The target is a STAS domain-containing protein from Gammaproteobacteria, or possibly one domain of it. The site considered here spans several helices and their adjoining loops, and mixes hydrophobic, polar and charged side chains.

Target sequence: MAKNSKKNKSTAQDITIDCGDLLDISMVNEINQKLKESLSAGRDISINISNIERIDTAGAQMLCAFYQDAKSKKIKCEWTPPSGIFSKSIEQLGLSEHLEIPATS

Starting minibinder, 94 residues: SSLSEFSPEQLLKLFKSQLSDLRAKLKEYKDYKKLPPDVRKKWKKKAPSRGELHGVYEAQYKQAREAGLDSEEAKEVLEEIKEALEKILEIVEQ

This is the structural model for those sequences.
């Protein structure tokens, strides 16, 4: 069982996953592992997509699969304001509604 | 209910886009052996494991079945995605 040394249950968002600037097949493995680990913690999750300068279909689908998994487990997942490139790529792929990304502009 | 509500047509478009991305990456990786050893070592360290690549393929196959995407074209695209992923792994494992 986890060590419960801090003010347990006092933080609403205590896991942050940084997607960095490149989210393509070369990075999907590393980021997906972090995403899966965050779901096991059962805490609120924040995904940093604000610095993404490149994303491909594999990266986008990974985020979609993660988001759906988090929602099915009733885990709150929030997105930081997306970069312009992220927003355009997601829109071009038709994934905007599936990710529920907040508007940044 | 599933939050993955892609229509079969949307999902096929996404698979085709993924195949195009993978083929571009495979072209980059075909020159992998010509890269300096320290660069190759970094790529190998960052490469997904064979188990992780298999997991990506299985998830996409499951997604296709859940969306009702069972056309011959979709099956061909998914097989080509699998082949491209396996070729990338073979190059990195050298």
């Amino acid at each position: 069982m986890a060590k419960n040394s801090k003010k347990n249950k006092s933080t609403a968002q205590d896991i942050t996953i940084d997607c960095g600037d490149l989210l393509d097949i070369s990075m999907v493995n590393e980021i997906n592992q972090k995403l899966k680990e965050s779901l096991s913690a059962g805490r609120d999750i924040s995904i940093n997509i604000s610095n993404i300068e490149r994303i491909d279909t594999a990266g986008a689908q990974m985020l979609c699969a993660f988001y759906q998994d988090a929602k099915s487990k009733k885990i709150k997942c929030e997105w930081t304001p997306p970069s312009g490139i992220f927003s355009k790529s997601i829109e071009q792929l038709g994934l905007s509604e599936h990710l529920e990304i907040p508007a940044t502009s | 209910s599933s939050l993955s509500e892609f229509s079969p047509e949307q999902l096929l478009k996404l698979f085709k886009s993924q195949l195009s991305d993978l083929r571009a990456k495979l072209k980059e990786y075909k020159d992998y052996k010509k890269l300096p050893p320290d660069v190759r070592k970094k790529w190998k360290k960052k490469a997904p494991s064979r188990g992780e690549l298999h997991g990506v393929y299985e998830a996409q196959y499951k997604q296709a079945r859940e969306a009702g995407l069972d056309s011959e074209e979709a099956k061909e695209v998914l097989e080509e995605i699998k082949e491209a992923l396996e070729k990338i792994l073979e190059i990195v494992e050298q």

All structures and effects on binding described here are computed estimates, and none has been tested experimentally. Each variant is made from, and compared with, the best design so far, called the incumbent. The first incumbent is the starting design, which cannot be placed on the target with confidence.

The swap F15Y, in binder helix 1, is predicted to be unfavorable for binding. It adds a hydroxyl to the aromatic ring, but neither design has a reliable pose, so the comparison is uncertain and contacts cannot explain it. The starting design stays.

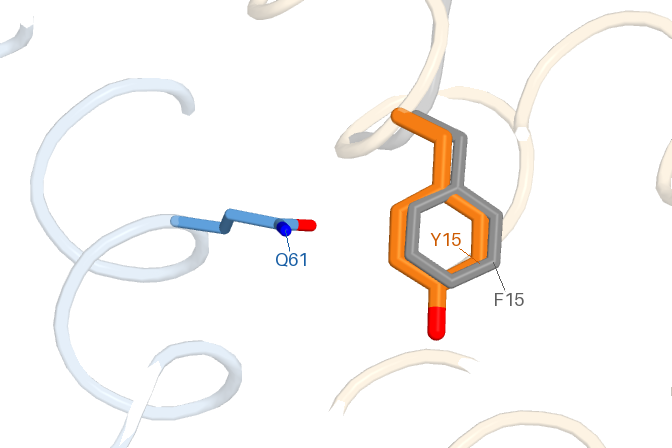
F15Y near target Gln61, with the old binder laid onto the new pose, the old side chain gray, the new one orange and the target residue blue. Throughout, dashed lines are the polar contacts of just the one model drawn; only those that persist from model to model count as bonds in the text.

If the binder is edited by Q18A in helix 1 and G51A in helix 3, it is expected to bind more strongly. A credible pose emerges, with binder Ala18 resting against target Thr57, while binder Ala51 makes no persistent contact. Alanine favors helices, so either swap might steady the fold. Both are carried forward.

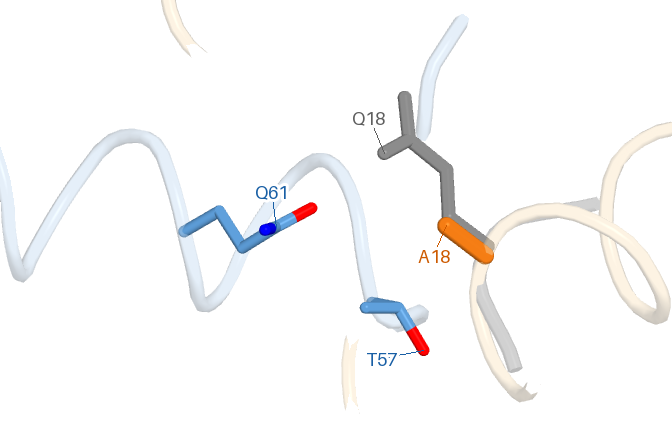
Q18A beside target Thr57 and Gln61.

If the binder takes on L14A in helix 1, its predicted engagement with the target is severely impaired. Binder Leu14 lies against target Leu93 and Leu95, and with alanine the pose becomes uncertain again. A methyl group is probably too short to reach this hydrophobic patch. The leucine is kept.

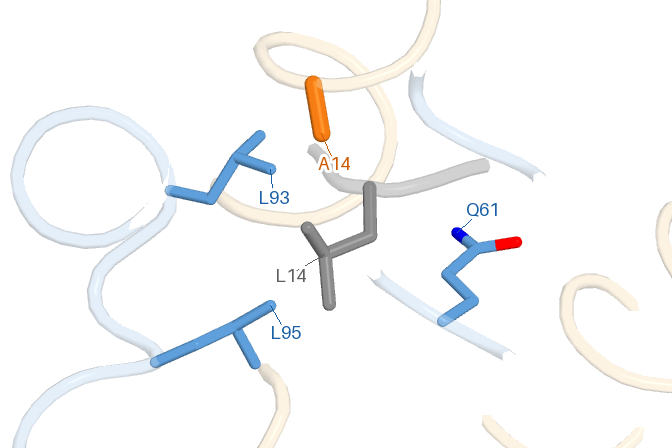
L14A with target Gln61, Leu93 and Leu95.

Following F6W in the N-terminal loop and K25N in helix 1, the binder is predicted to bind less tightly. In the incumbent, binder Phe6 sits against target Cys64, Leu95 and His98, while binder Lys25 touches target Ile25 and forms a salt bridge with target Asp24. The variant has no dependable pose and is dropped. Crowding by the larger ring or loss of the charge pair could be responsible.

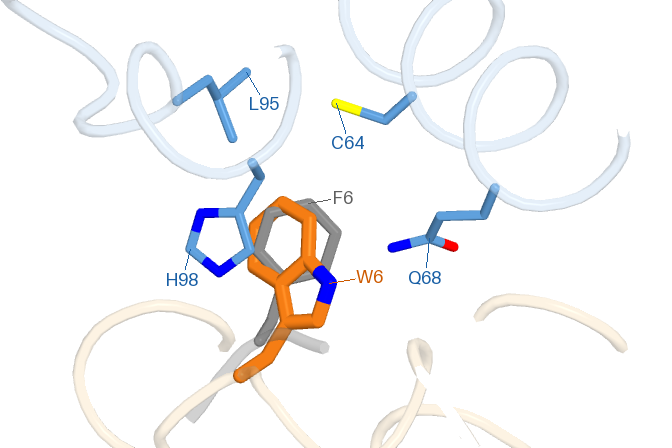
F6W with target Cys64, Gln68, Leu95 and His98.

Our calculations indicate that F15V in helix 1 and E52N in helix 3 together favor complex formation. Binder Phe15 only grazes target Gln61, and valine has no lasting contact. Binder Asn52 keeps the glutamate's contact with target Asn29 and adds hydrogen bonds to the target backbone at Ile25, Ser26 and Asn29, plausibly because an amide can donate where a carboxylate cannot. Binder Leu14, Asp21 and Leu22 also gain contact with target Gln61, Asp56 and Ile25, respectively. Both swaps are adopted, their separate contributions unknown.

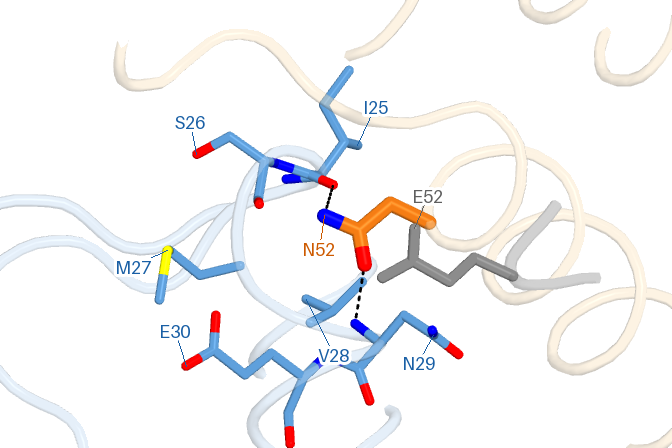
E52N beside the target stretch from Ile25 to Glu30.

For A59I, in helix 3, the computed effect on binding is favorable. Binder Ala59 has no stable partner, whereas isoleucine reaches target Val28, Gln61 and Met62. The larger hydrophobic side chain appears to fill space between target helices. This variant becomes the incumbent.

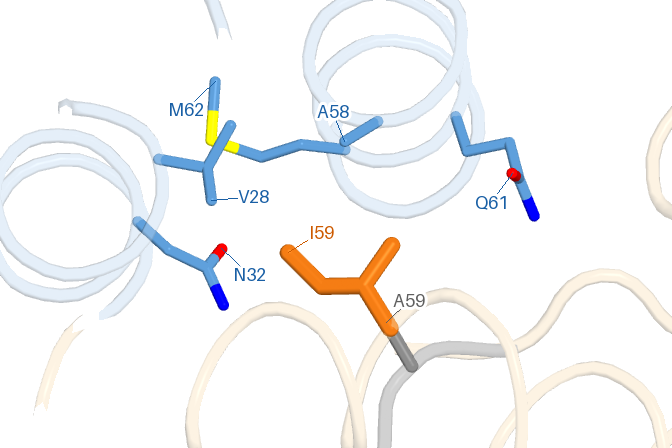
A59I with target Val28, Asn32, Ala58, Gln61 and Met62.

Edited by L53Y in helix 3, the binder is expected to bind less strongly. Tyrosine makes fuller contact with target Ile25 than leucine does, and target Gln61 gains contact with binder Gln60 but loses it with binder Leu14. The bulky ring may shift the binder at the expense of helix 1. The swap is discarded.

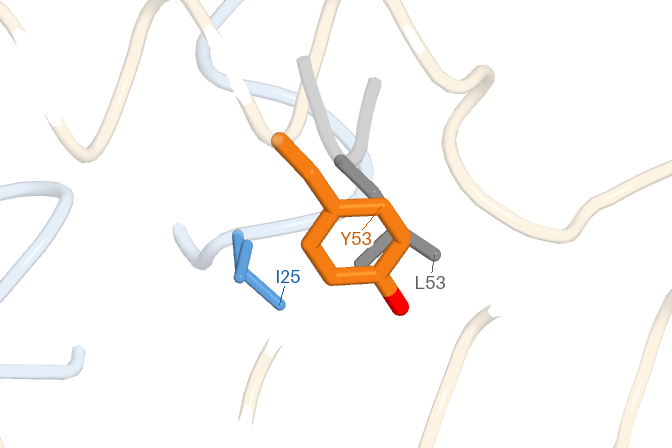
L53Y beside target Ile25.

If the binder takes on E5D in the N-terminal loop and K25L in helix 1, its engagement is predicted to be impaired. Binder Glu5 rests on target Gln68, which the shorter aspartate scarcely reaches. Binder Leu25 escapes the lysine's proximity to the like charge of target Arg54, but gives up the salt bridge to target Asp24 and only brushes target Ile25. Binder Ile59 also loses target Met62. Either swap could carry the cost, and neither is kept.

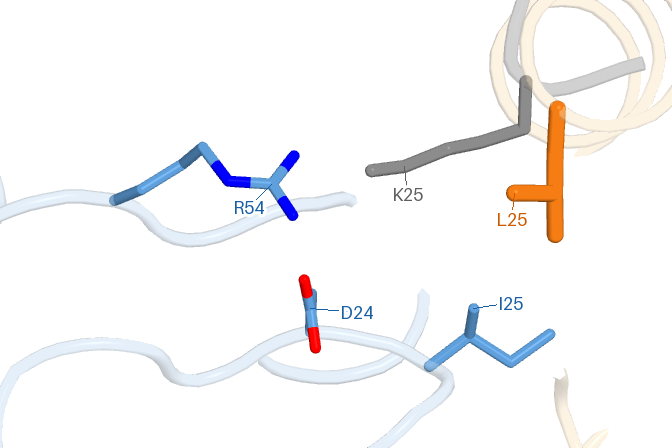
K25L with target Asp24, Ile25 and Arg54.

Following Q63L in helix 3, the binder is modeled to bind much less tightly. Binder Gln63 lightly touches target Ala65, whereas leucine settles against target Gln61. Binder Lys46 gains a backbone hydrogen bond to target Ser26 and binder Val56 meets target Ala58, but binder Leu14 loses target Gln61. These changes do not account for so large a decline. The incumbent stands.

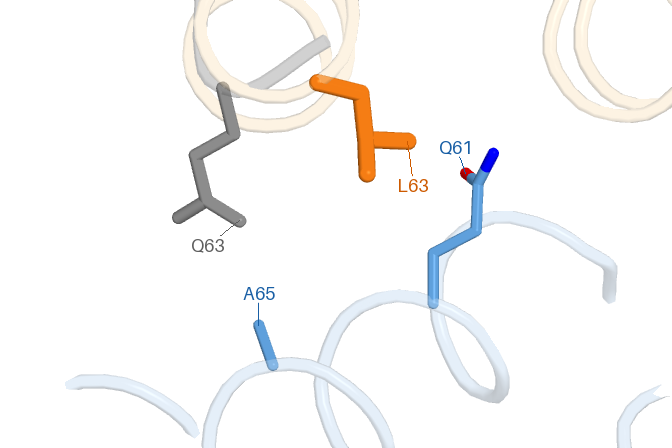
Q63L with target Gln61 and Ala65.

Our calculations indicate that G55T combined with Q63L, both in helix 3, favors complex formation. Where binder Gly55 hardly meets target Asn29, threonine hydrogen-bonds to it and fits against target Val28, Asn29 and Asn32. Binder Leu63 now contacts both Gln61 and Ala65 of the target. Binder Phe6 gains target Gln68, and binder Asn52 gains packing with target Ile25 and a hydrogen bond to the backbone of target Asn29. Since Q63L alone fares poorly, the gain points to threonine, whose methyl and hydroxyl seem suited to this partly polar surface. Both swaps are carried forward.

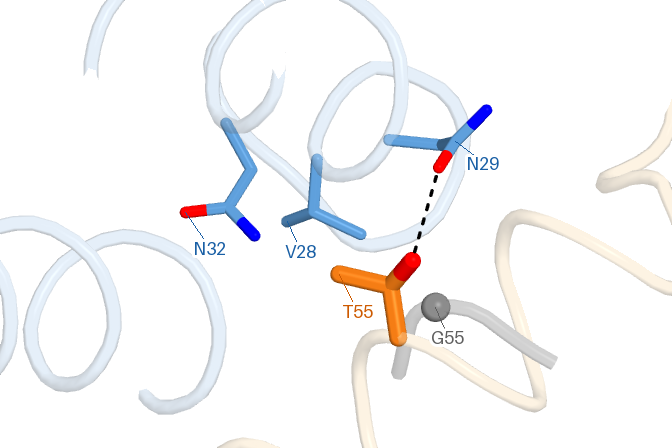
G55T with target Val28, Asn29 and Asn32.

The helix 3 pair T55S and K62H is predicted to be strongly unfavorable. Binder Ser55 keeps the hydrogen bond to target Asn29 but, lacking the methyl, loses the threonine's packing. Binder Lys62 lies along target Ala65 and forms a salt bridge with target Asp69, and the shorter, mostly neutral histidine does neither. Binder Phe6 also loses target Gln68, and binder Leu14 loses target Thr57 and Gln61. The decline cannot be divided between the swaps, and both are rejected.

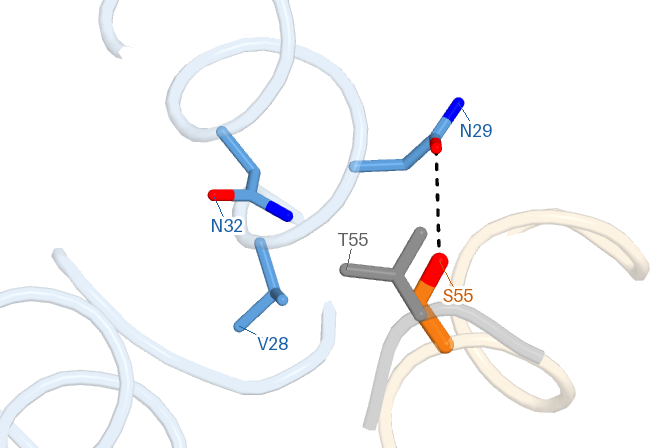
T55S with target Val28, Asn29 and Asn32.

If the binder is edited by A51G, restoring the original glycine in helix 3, it is expected to bind less strongly. Either residue only skims target Asn29, yet binder Leu14 loses target Thr57 and Gln61, and binder Asn52 loses its packing with target Ile25. The effect may be indirect, with flexible glycine loosening the helix. Alanine stays.

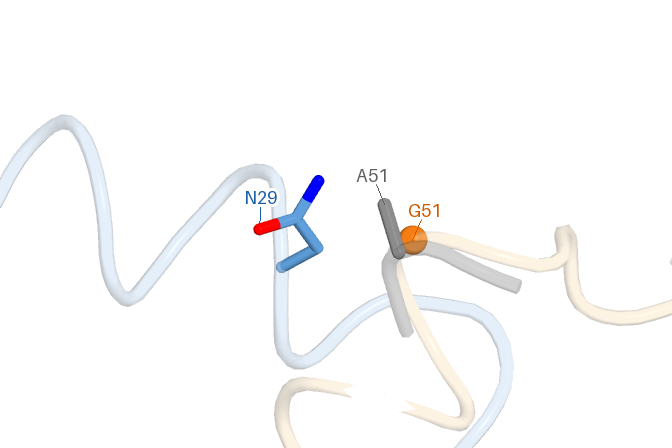
A51G beside target Asn29.

If the binder takes on I59V and Q60K in helix 3, its modeled engagement is greatly impaired. Binder Val59 still contacts target Gln61 and Met62, and binder Lys60 keeps the glutamine's hydrogen bond to target Gln61 while adding packing there. In helix 1, binder Leu14 trades target Thr57 and Leu93 for a backbone hydrogen bond to target Gln61. Target Thr57 loses its hydrogen bond with binder Ser17 but gains packing with binder Asp21, and binder Lys25 pairs with target Asp56. This mixed exchange leaves the size of the loss unexplained, and the incumbent remains.

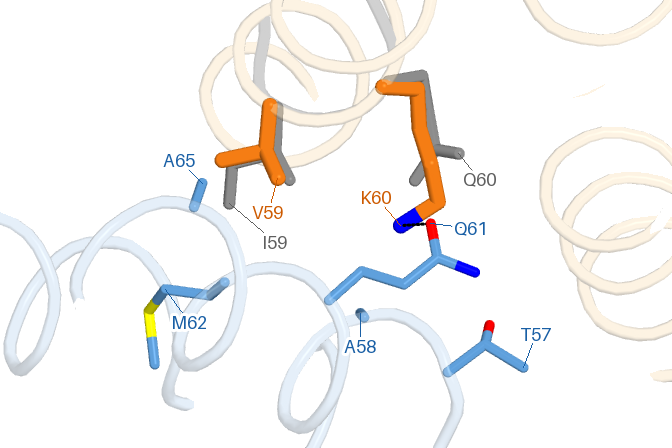
I59V and Q60K with target Thr57, Ala58, Gln61, Met62 and Ala65.

Following D21S in helix 1 and I59P in helix 3, the binder is predicted to bind far less tightly. Binder Asp21 hydrogen-bonds to the side chain and backbone of target Thr57, despite the nearby negative charge of target Asp56, and binder Ile59 covers target Gln61 and Met62. The variant cannot be placed reliably. Serine may be too short for those bonds, and proline may distort the helix. Neither is retained.

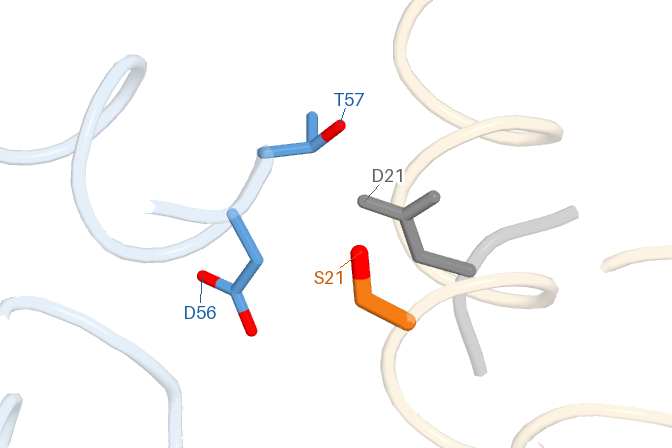
D21S with target Asp56 and Thr57.

Our calculations indicate that L3A in the N-terminal loop and L63V in helix 3 are together roughly neutral toward complex formation. Binder Leu3 contacts target Tyr67, Lys71, His98 and Glu100, none of which alanine holds. Binder Val63 loses target Ala65 and only grazes target Gln61. Binder Leu14 also parts from target Thr57 and Gln61, and binder Lys62 from target Ala65. The contacts do not explain why these losses are tolerated. The incumbent is unchanged.

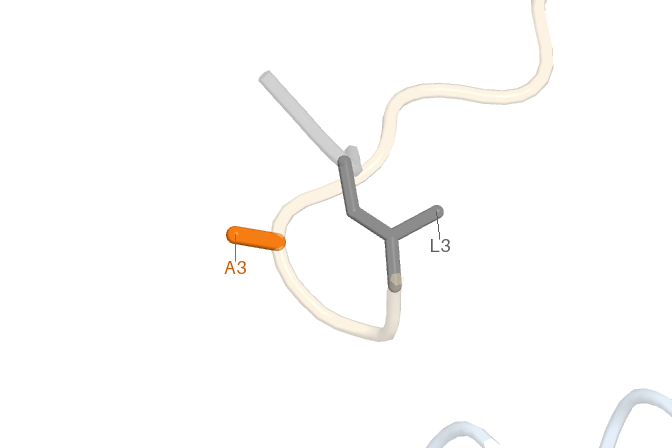
L3A, with the old binder laid onto the new pose and no target residue near enough to draw.

For Q60S, in helix 3, the predicted effect on binding is favorable. Serine preserves the hydrogen bond to target Gln61 with a smaller side chain, perhaps letting the binder settle differently. Binder Ser4, Phe6 and Leu14 gain target Glu100, Leu99 and Cys64, respectively. In exchange, binder Leu14 leaves target Thr57 and Leu93, and binder Ser17 loses its hydrogen bond to target Thr57. This variant becomes the incumbent.

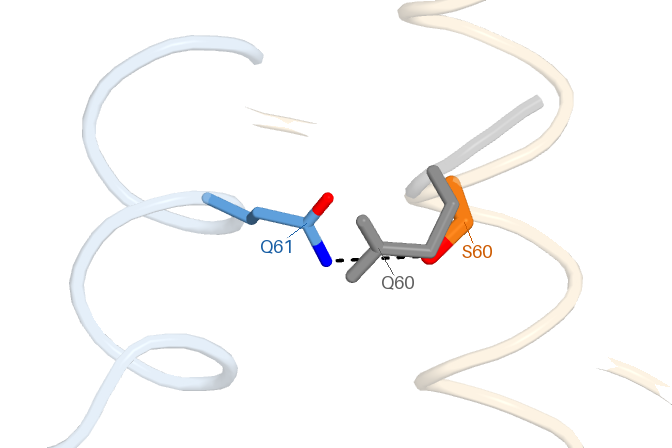
Q60S beside target Gln61.

Edited by S4N in the N-terminal loop and L53Y in helix 3, the binder is expected to bind less strongly. The new residues keep their predecessors' partners, target Glu100 and Ile25 respectively. Binder Asp21 is no longer close to the like charge of target Asp56, but binder Lys25 loses packing with target Ile25 and Asp56. The result echoes L53Y alone, although S4N may contribute. Both are dropped.

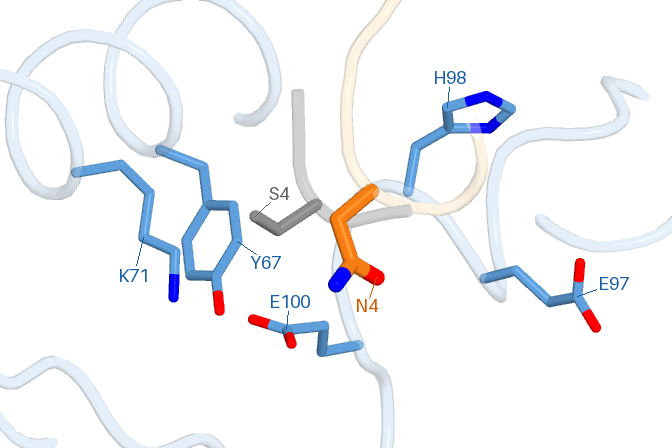
S4N with target Tyr67, Lys71, Glu97, His98 and Glu100.

If the binder takes on L53Y and V56A in helix 3, its computed engagement is impaired. Both positions still touch target Ile25, and binder Pro48 gains target Ser26. However, binder Ser4, Ala18 and Lys25 lose target Glu100, Gln61 and Ile25, respectively. A smaller neighbor apparently does not compensate for the tyrosine, and the incumbent is kept.

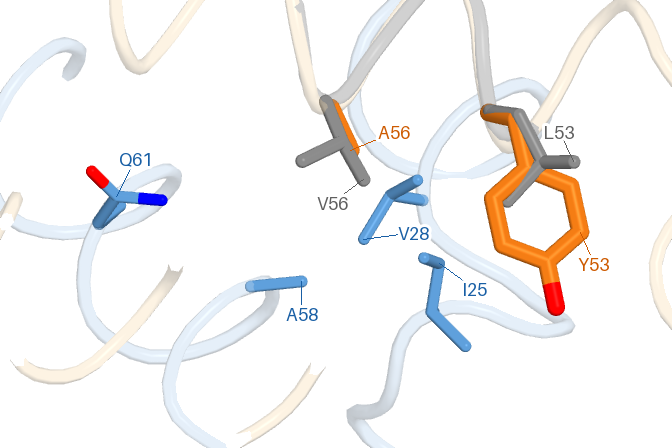
V56A and L53Y with target Ile25, Val28, Ala58 and Gln61.

The best design overall is the Q60S variant, which also carries F15V, Q18A, G51A, E52N, G55T, A59I and Q63L. It has a confidently modeled interface and is predicted to bind far better than the starting design.

Final sequence: SSLSEFSPEQLLKLVKSALSDLRAKLKEYKDYKKLPPDVRKKWKKKAPSRANLHTVYEISYKLAREAGLDSEEAKEVLEEIKEALEKILEIVEQ

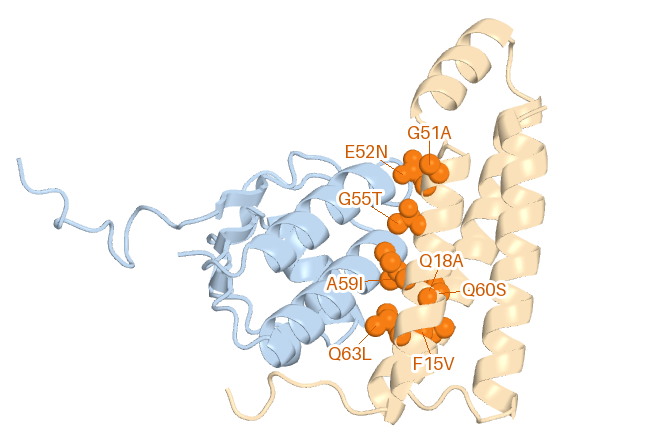
The final complex, with the target pale blue, the binder pale orange and side chains that differ from the start as orange spheres.

The predictions favor a binder that grips this target with helices 1 and 3 and the N-terminal loop. Binder Phe6 covers the patch around target Cys64, Leu95, His98 and Leu99, and binder position 14 needs a hydrophobic side chain with the reach of leucine. Further along helix 1, the favored designs keep binder Asp21 for hydrogen bonds to target Thr57 and binder Lys25 for a salt bridge, which in the final design is with target Asp56.

On binder helix 3, the predictions favor alanine at 51, a neutral amide at 52 beside the target's Ile25 loop, threonine at 55 against target Asn29, and isoleucine at 59 over target Gln61 and Met62. They also favor a small hydrogen-bonding residue at binder position 60, facing target Gln61, and designs that keep binder Lys62 opposite target Asp69.

The predictions disfavor alanine at binder position 14, glycine at 51, tyrosine at 53, and leucine at 63 without threonine at 55. Evidence from paired swaps, which is less specific, also argues against tryptophan at 6, serine at 55, valine or proline at 59, lysine at 60, and removal of the charges at 21, 25 or 62. Added contact at the edited residue does not by itself ensure better predicted binding, so each side chain is best judged by how the whole interface responds.